# Side-chain requirements for a nanobody against an archaeal metallochaperone

The target is a metallochaperone from Archaea, with the sequence: MEERKVKLRIYGMTCDDCVRTVSRGLKNQEGVRDVKVSLKDGIGEVEFDPTKVSPEGLLKNKVFEKPSHYKATLMEQ

The starting nanobody, numbered sequentially rather than by an antibody scheme, is: QVQLVESGGGLVQPGGSLRLSCAASGFTFSLYAMNWVRQPPGKGLEWVSGIDNHGDFETYADSVEGRFTIIRDNDKKMVYLQMTSLKTEDTAVYYCAREKASEYFTVPFYFLVEGQGTQVTVSS

Co-folded model of the target and the binder:
Amino acid sequence: MEERKVKLRIYGMTCDDCVRTVSRGLKNQEGVRDVKVSLKDGIGEVEFDPTKVSPEGLLKNKVFEKPSHYKATLMEQ
Amino acid sequence: QVQLVESGGGLVQPGGSLRLSCAASGFTFSLYAMNWVRQPPGKGLEWVSGIDNHGDFETYADSVEGRFTIIRDNDKKMVYLQMTSLKTEDTAVYYCAREKASEYFTVPFYFLVEGQGTQVTVSS
Repeated sequence: MEERKVKLRIYGMTCDDCVRTVSRGLKNQEGVRDVKVSLKDGIGEVEFDPTKVSPEGLLKNKVFEKPSHYKATLMEQ
Repeated sequence: QVQLVESGGGLVQPGGSLRLSCAASGFTFSLYAMNWVRQPPGKGLEWVSGIDNHGDFETYADSVEGRFTIIRDNDKKMVYLQMTSLKTEDTAVYYCAREKASEYFTVPFYFLVEGQGTQVTVSS
């Protein structure tokens, strides 16, 4: 089983309910194994199967699509 | 290879204006947030402003809010910093930067200084 981690910058989170919503959205995506989200830092760490999803694909997650106010961007890894 | 090239700095009087430019290449610019950071003489790096990959979220340090505006143009792979009402405290070398992920979850990200920067000097 292949696994990789990526840390995403996440915008629009203002409360613990926001964190749970973003975490659930990412965990529902095919290939995602685990998600840790920090409200304080605006950061999400995602473990995923790189044969099923790419870091760019994580940004296209439904939780980040309009009309959602949540948004994710890549960082240099 | 990643390149970030800052330009537009100069010598200005207090109250003056400058527009800094940053030309980016070597990465998929539209997927990354961009930031301006600055290094005042004899001091460490200080974050100035950030903008998400599409320009939906612009953020500013308290010391520059209301005076500086960050703008990006994804078609031209440019980020700009429009500076107004400049103060002597704004004197610094300014860099545009990407965010680099920390290895540890409990540590946020770092700013990557990859260019030579552009000098802004605000003095009477």

Every statement about binding rests on a computed assessment of a modelled interface, so neither structures nor outcomes are measured.

## The three binding loops

Step 1 applies E99Q + K100Y to the starting design, which serves as the first reference. Both positions lie in the binder's third loop, CDR3, and have no assignable partners because the starting design has no reliable placement on the target. The pair is predicted to weaken binding. The variant's placement is also uncertain, so contacts cannot explain the result.

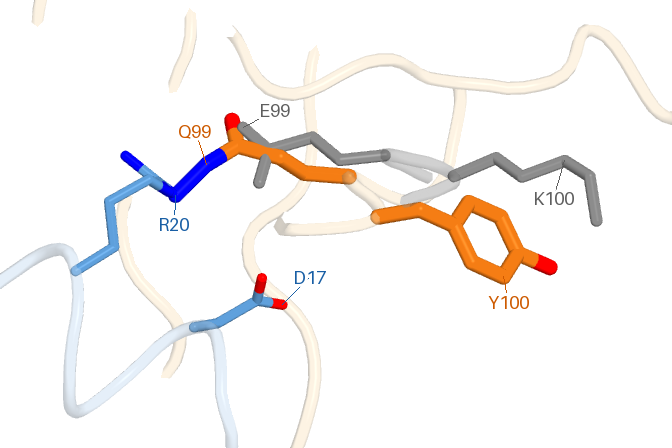
E99Q + K100Y near target Asp17 and Arg20, with the old binder laid onto the new pose, old side chains in gray, new ones in orange and target residues in blue. These views use one predicted model apiece and draw its polar contacts as dashes; some don't hold up in repeat predictions, and the text doesn't count them.

Step 2, F57W + E99R, enlarges an aromatic residue in the second loop, CDR2, and reverses a charge in CDR3, again with no known contacts to begin from. These swaps are predicted to diminish binding. The model still settles on no trustworthy arrangement, and the starting design remains the reference.

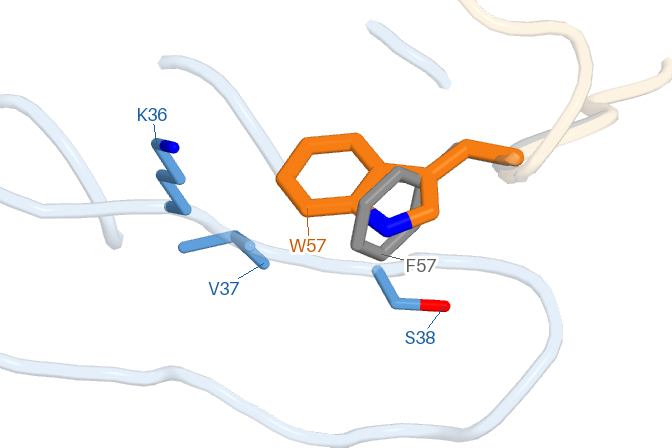
F57W near target Lys36, Val37 and Ser38, with the old binder laid onto the new pose.

Step 3 makes the single swap Y32W in the first loop, CDR1, where the partners of Tyr32 are likewise undefined. It is predicted to strengthen binding greatly, and the variant becomes the reference. The complex now has a well-defined arrangement, with Trp32 resting against target Leu74, Met75 and Glu76. The larger indole ring probably covers this stretch more fully than tyrosine can.

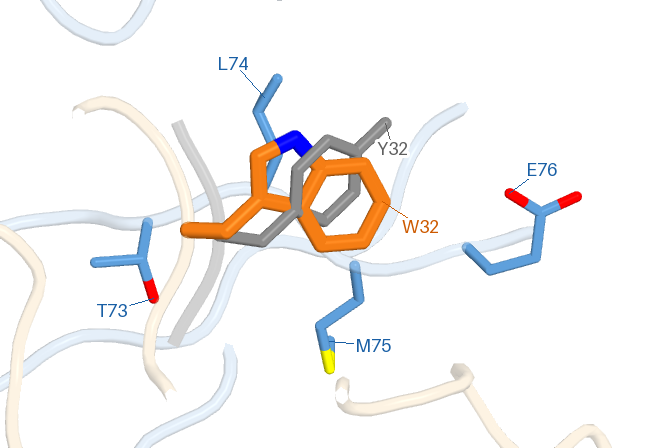
Y32W beside target Thr73, Leu74, Met75 and Glu76.

In step 4, A101Q + S102Y enlarges two small CDR3 residues. Ala101 lies against target Lys7, Met75 and Gln77 and shares a main-chain hydrogen bond with Glu76, while Ser102 makes a backbone hydrogen bond to target Lys7. Binding is predicted to weaken sharply. The binder loses its defined position, perhaps because a loop that approaches this closely has little room for added bulk.

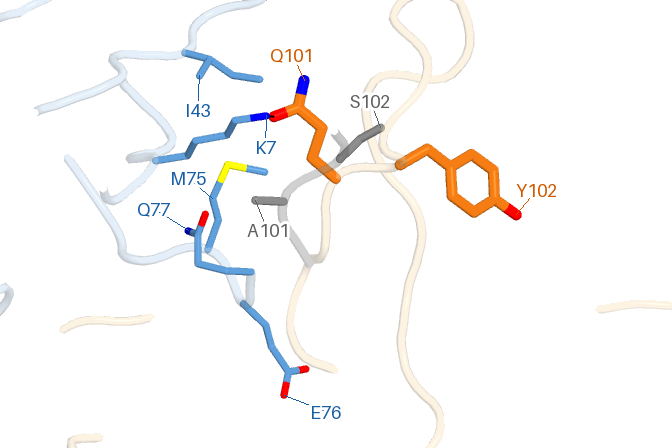
A101Q + S102Y among target Lys7, Ile43, Met75, Glu76 and Gln77.

Step 5, W32Y + A33D, alters the CDR1 tryptophan covering target Leu74 to Glu76 and the adjacent alanine, which touches target Thr73. The combination is predicted to diminish binding severely. No reliable complex remains. The smaller ring and the cost of burying a carboxylate could both contribute.

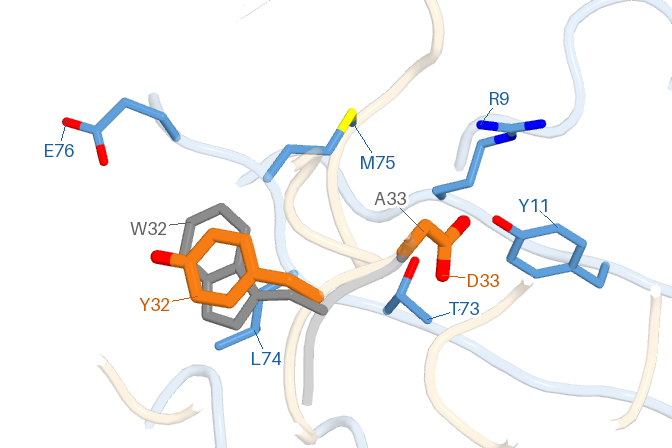
W32Y + A33D laid onto the earlier design's pose, near target Arg9, Tyr11 and Thr73 to Glu76.

## CDR2 and the neighbouring loop contacts

Step 6 introduces H54D + E58I in the CDR2 region. His54 only grazes target Lys71, and Glu58 has no persistent partner. The swaps are predicted to boost binding, and both join Trp32 in the reference. Asp54 forms salt bridges with target Lys66 and Lys71, and binder Asp52 gains one to Lys71, while Ile58 makes no lasting contact. Binder Ala33 and Phe57 lose their packing against target Thr73 and Lys71, respectively. An acidic loop plausibly suits these lysines, but the gain cannot be assigned to either swap alone.

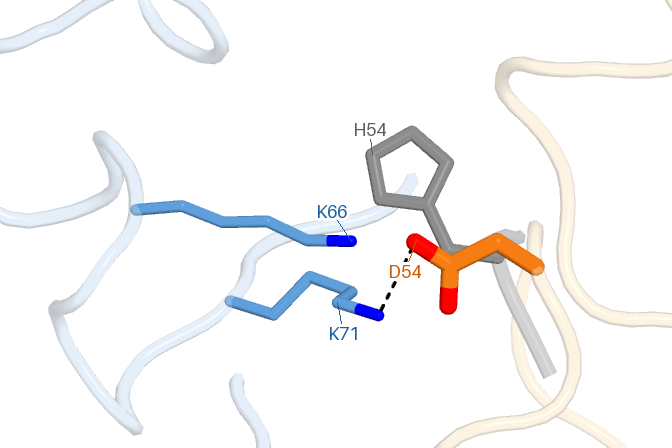
H54D beside target Lys66 and Lys71.

Step 7, D52Y + S102W, places aromatic rings in two loops. Asp52 sits against target Tyr11 and pairs with Lys71, and Ser102 has its backbone hydrogen bond to target Lys7. This change is predicted to weaken binding greatly. The variant cannot be placed with confidence, which may reflect the lost charge pair, crowding in CDR3, or both.

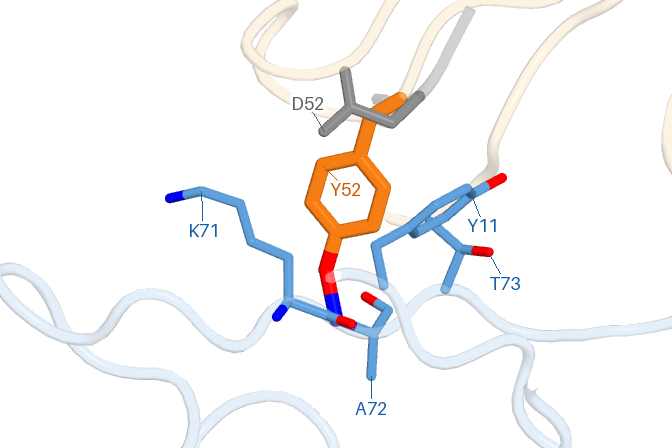
D52Y near target Tyr11, Lys71, Ala72 and Thr73.

In step 8, W32P + R98G replaces the ring lying over target Leu74 to Glu76 and the CDR3 arginine that forms a salt bridge with that same glutamate. Binding is predicted to diminish steeply. Neither new residue keeps a steady contact, and binder Leu31 loses its packing against target Glu56 and Leu59 and its main-chain bond to Leu74. New contacts from binder Asn53, Phe105 and Val107 apparently cannot compensate. Proline may also distort CDR1.

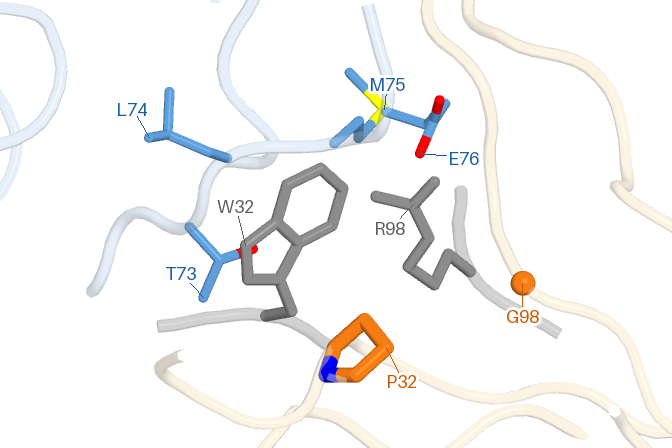
W32P + R98G beside target Thr73 to Glu76.

Step 9 tests E99F + E103W in CDR3. Glu99 pairs with target Arg9, touches Met75 and bonds through its main chain to Glu76, whereas Glu103 merely brushes target Lys7. The pair is predicted to leave binding about the same and is not retained. Phe99 keeps the main-chain bond and lies against target Arg9 and Met75, and Trp103 reaches target Lys5, Val6, Lys7 and Glu45. The added packing may be offset by the missing salt bridge and by binder Phe109 losing its hold on target Arg9 and Met75.

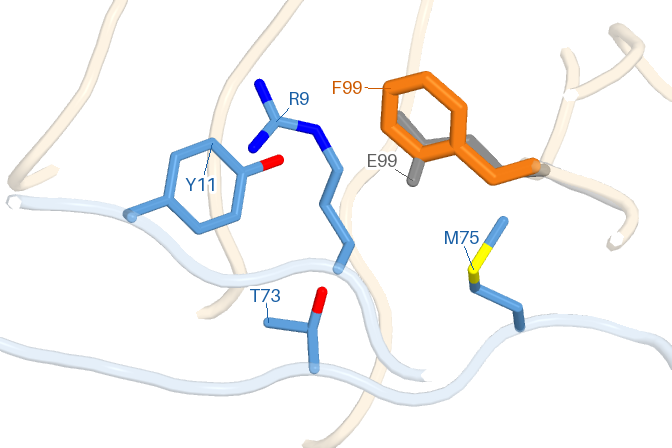
E99F among target Arg9, Tyr11, Thr73 and Met75.

Step 10, D52I + D56Q, neutralizes two CDR2 aspartates that both form salt bridges with target Lys71. It is predicted to weaken binding substantially. Ile52 still fits against target Tyr11 and Lys71, but Gln56 scarcely reaches that lysine, and binder Asp54 loses its bridge to target Lys66. Because packing at position 52 survives, the loss of charge is the likelier cause.

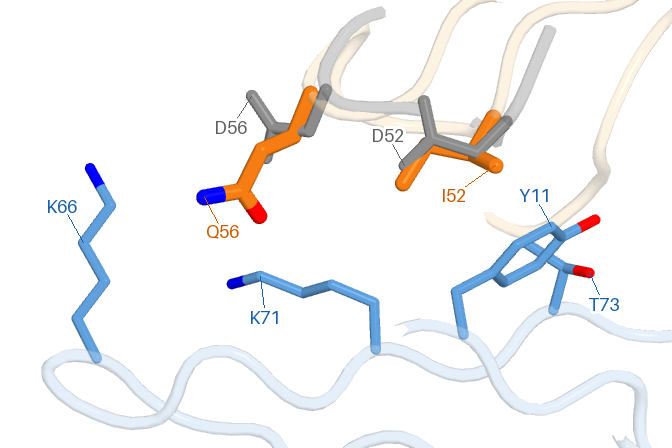
D52I + D56Q near target Tyr11, Lys66, Lys71 and Thr73.

Step 11 applies N53P + E99G. Asn53 in CDR2 rests on target Thr73, and Glu99 engages target Arg9, Met75 and Glu76. Together the swaps are predicted to diminish binding greatly. The model yields no dependable complex. Proline restricts the backbone while glycine loosens it and removes a side chain, so either could unsettle its loop.

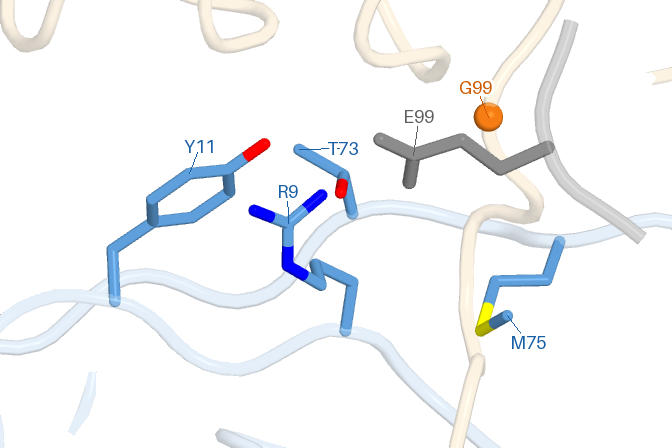
E99G laid onto the earlier design's pose, near target Arg9, Tyr11, Thr73 and Met75.

Step 12, W32Y + N53D, revisits the tryptophan on target Leu74 to Glu76 and the asparagine on target Thr73. The variant is predicted to weaken binding. It remains docked, with Tyr32 touching target Leu74 and Met75 but no longer Glu76, and Asp53 adding a salt bridge to target Lys71. Tyrosine is thus compatible with a defined complex in this background, though its smaller footprint probably costs something, as step 3 suggests.

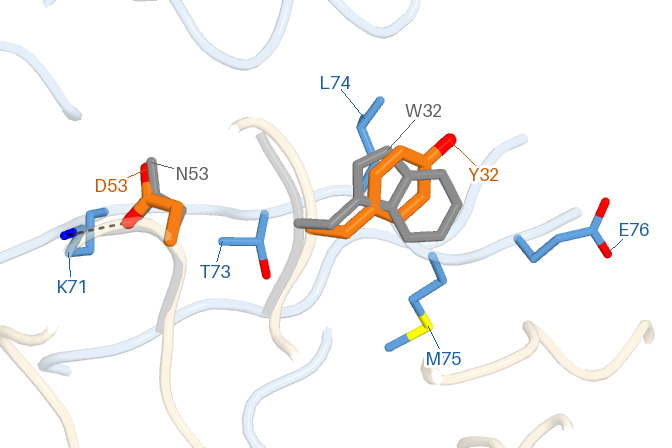
W32Y + N53D beside target Lys71 and Thr73 to Glu76.

## The rim and centre of the interface

In step 13, S30D + T106D adds acidic residues to CDR1 and CDR3 at positions with no stable target contact. The pair is predicted to strengthen binding, and both swaps are carried forward. Asp30 still has no partner and Asp106 only skims target Asp41, so their own contacts do not explain the gain. Binder Glu103 acquires a backbone hydrogen bond to target Lys7, and binder Phe105 meets target Ile43, suggesting an indirect effect on how CDR3 sits.

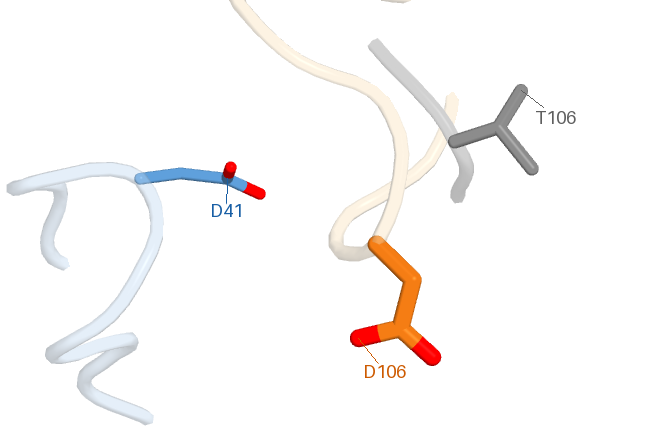
T106D near target Asp41, with the old binder laid onto the new pose.

Step 14 makes L31Y + E99G. Leu31 in CDR1 nestles against target Leu59 and Leu74 and shares a main-chain bond with the latter, while Glu99 holds target Arg9, Met75 and Glu76. Binding is predicted to weaken drastically. The placement becomes uncertain, as it does with Gly99 in step 11. That recurrence casts suspicion on the glycine, although tyrosine may also fit poorly against the target leucines.

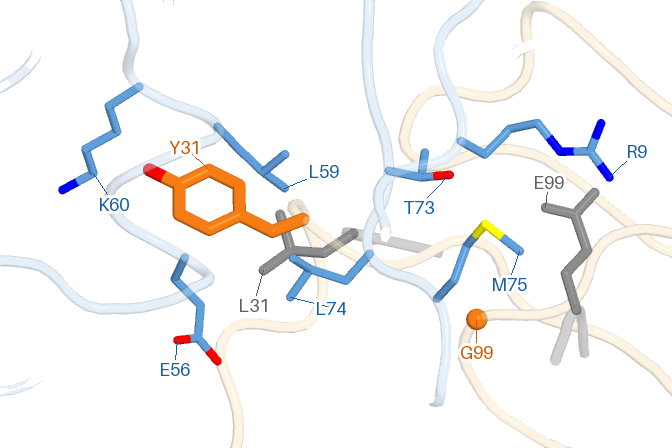
L31Y + E99G with target Arg9, Glu56, Leu59, Leu74 and Met75.

Step 15, N53T, exchanges the residue on target Thr73 for another small polar one. It is predicted to have little effect on binding, and the reference stands. Thr53 makes the same contact, so the amide appears unnecessary.

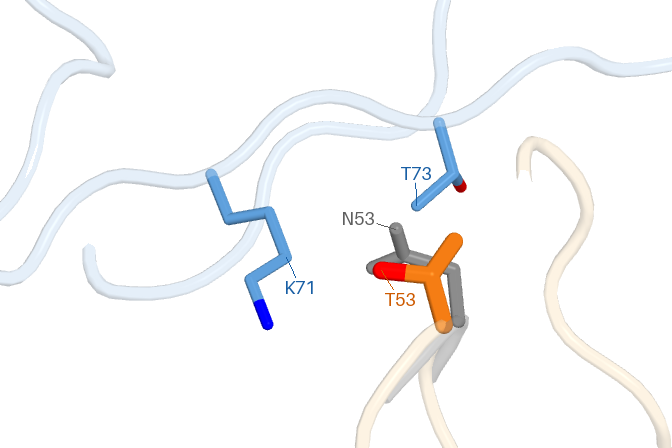
N53T beside target Lys71 and Thr73.

Step 16, D54Y, replaces the aspartate bridging target Lys66 and Lys71. Predicted binding is essentially unchanged, and Asp54 stays. Tyr54 makes only glancing contact with target Lys71, which gains a hydrogen bond from binder Asn53. The bridges formed by Asp54 therefore seem dispensable here, perhaps because binder Asp52 and Asp56 already supply enough charge.

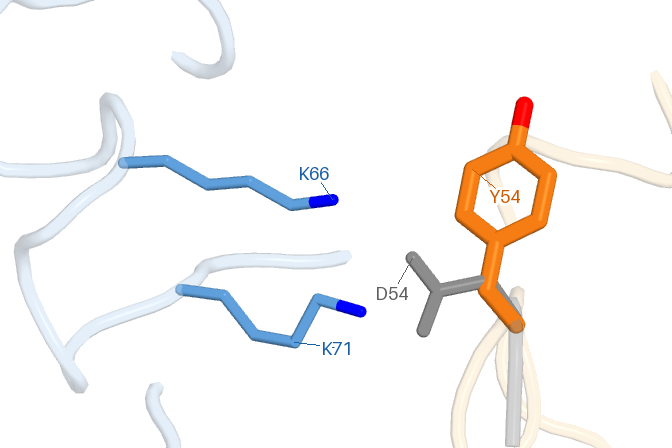
D54Y beside target Lys66 and Lys71.

Step 17 returns to CDR3 with A101Y + S102D. Ala101 touches target Lys7 and Met75 and bonds to the Glu76 backbone, and Ser102 bonds to target Lys7. The swaps are predicted to diminish binding sharply. Tyr101 retains the main-chain bond but leaves target Met75, and Asp102 has no steady partner. Binder Glu103 and Phe105 also lose the contacts gained in step 13. As in step 4, larger side chains seem to prevent the loop from lying close.

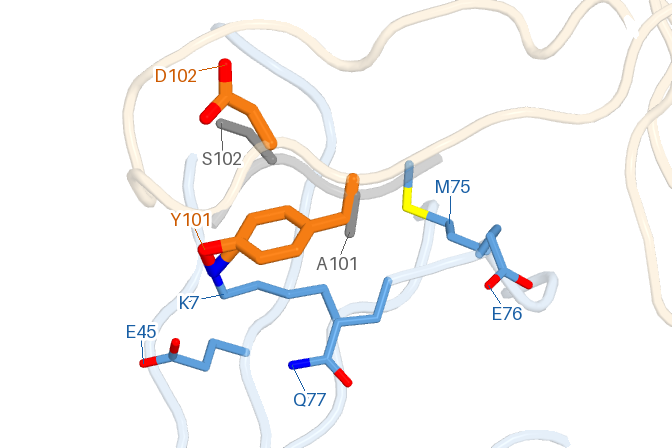
A101Y + S102D among target Lys7, Glu45, Met75, Glu76 and Gln77.

In step 18, D56G removes a CDR2 side chain that lies against target Lys71 and pairs with its charge. Binding is predicted to hold roughly steady, and the swap is not adopted. Gly56 hardly contacts the lysine, but the neighbouring aspartates presumably suffice. This points toward position 52, or the combined loss of charge, as the source of the decline in step 10.

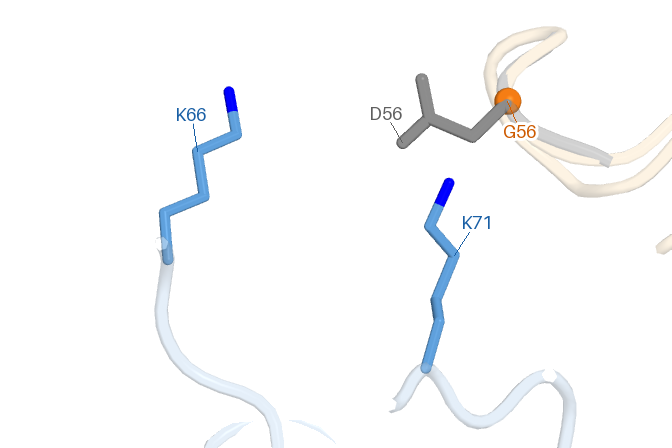
D56G near target Lys66 and Lys71.

Step 19, A33S, adds a hydroxyl to a CDR1 residue in marginal contact with target Tyr11 and Thr73. No appreciable change in binding is predicted, so Ala33 remains. Ser33 forms hydrogen bonds to both target residues, which may only repay the cost of taking these polar groups out of water.

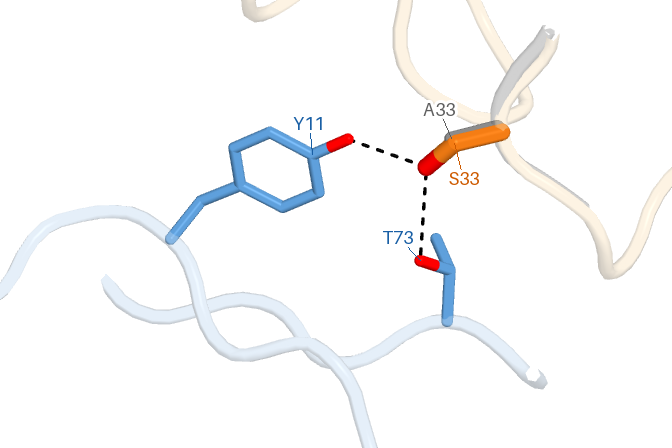
A33S beside target Tyr11 and Thr73.

## The interface as a whole

The best design is the reference established in step 13, which carries S30D + Y32W + H54D + E58I + T106D. Together these swaps are predicted to strengthen binding greatly over the start, with a confidently modelled interface.

Its sequence is: QVQLVESGGGLVQPGGSLRLSCAASGFTFDLWAMNWVRQPPGKGLEWVSGIDNDGDFITYADSVEGRFTIIRDNDKKMVYLQMTSLKTEDTAVYYCAREKASEYFDVPFYFLVEGQGTQVTVSS

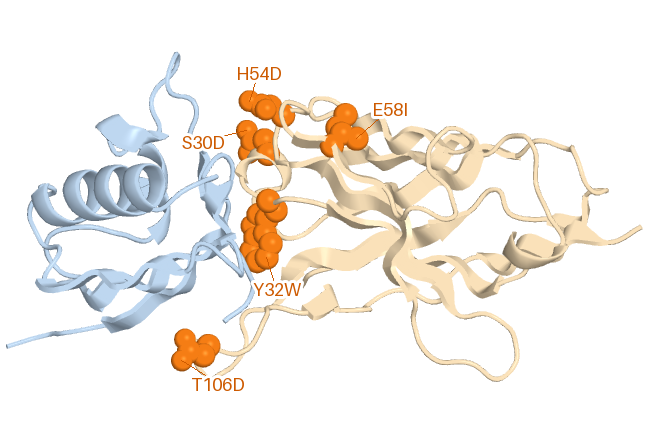
The whole final complex, with the target in pale blue, the binder in pale orange and side chains that differ from the start as orange spheres.

The predictions favor a binder that grips target Leu74 to Glu76 with both side chains and backbone. Tryptophan at binder position 32 has the clearest support, since its benefit appears in a single swap. Around it, binder Leu31, Glu99 and Ala101 provide packing and main-chain hydrogen bonds, while Arg98 and Glu99 complement the charges of target Glu76 and Arg9. Binder Phe105 and Phe109 extend the packing, although neither is varied.

Opposite target Lys71, the predictions favor an acidic CDR2, probably with Asp52 as its most important member. Binder Asp54 and Asp56 can each be replaced singly, and positions 33 and 53 accept small polar alternatives. Aspartates at the peripheral positions 30 and 106 are favored as a pair.

The changes to avoid are inferred from paired swaps: bulk at binder positions 101 and 102, neutralizing 52 and 56 together, proline at 32 or 53, glycine at 98 or 99, and possibly tyrosine at 31 or aspartate at 33. Overall, the predictions favor a broad aromatic ring in CDR1, negative charge in CDR2, and small side chains where CDR3 runs closest to the target.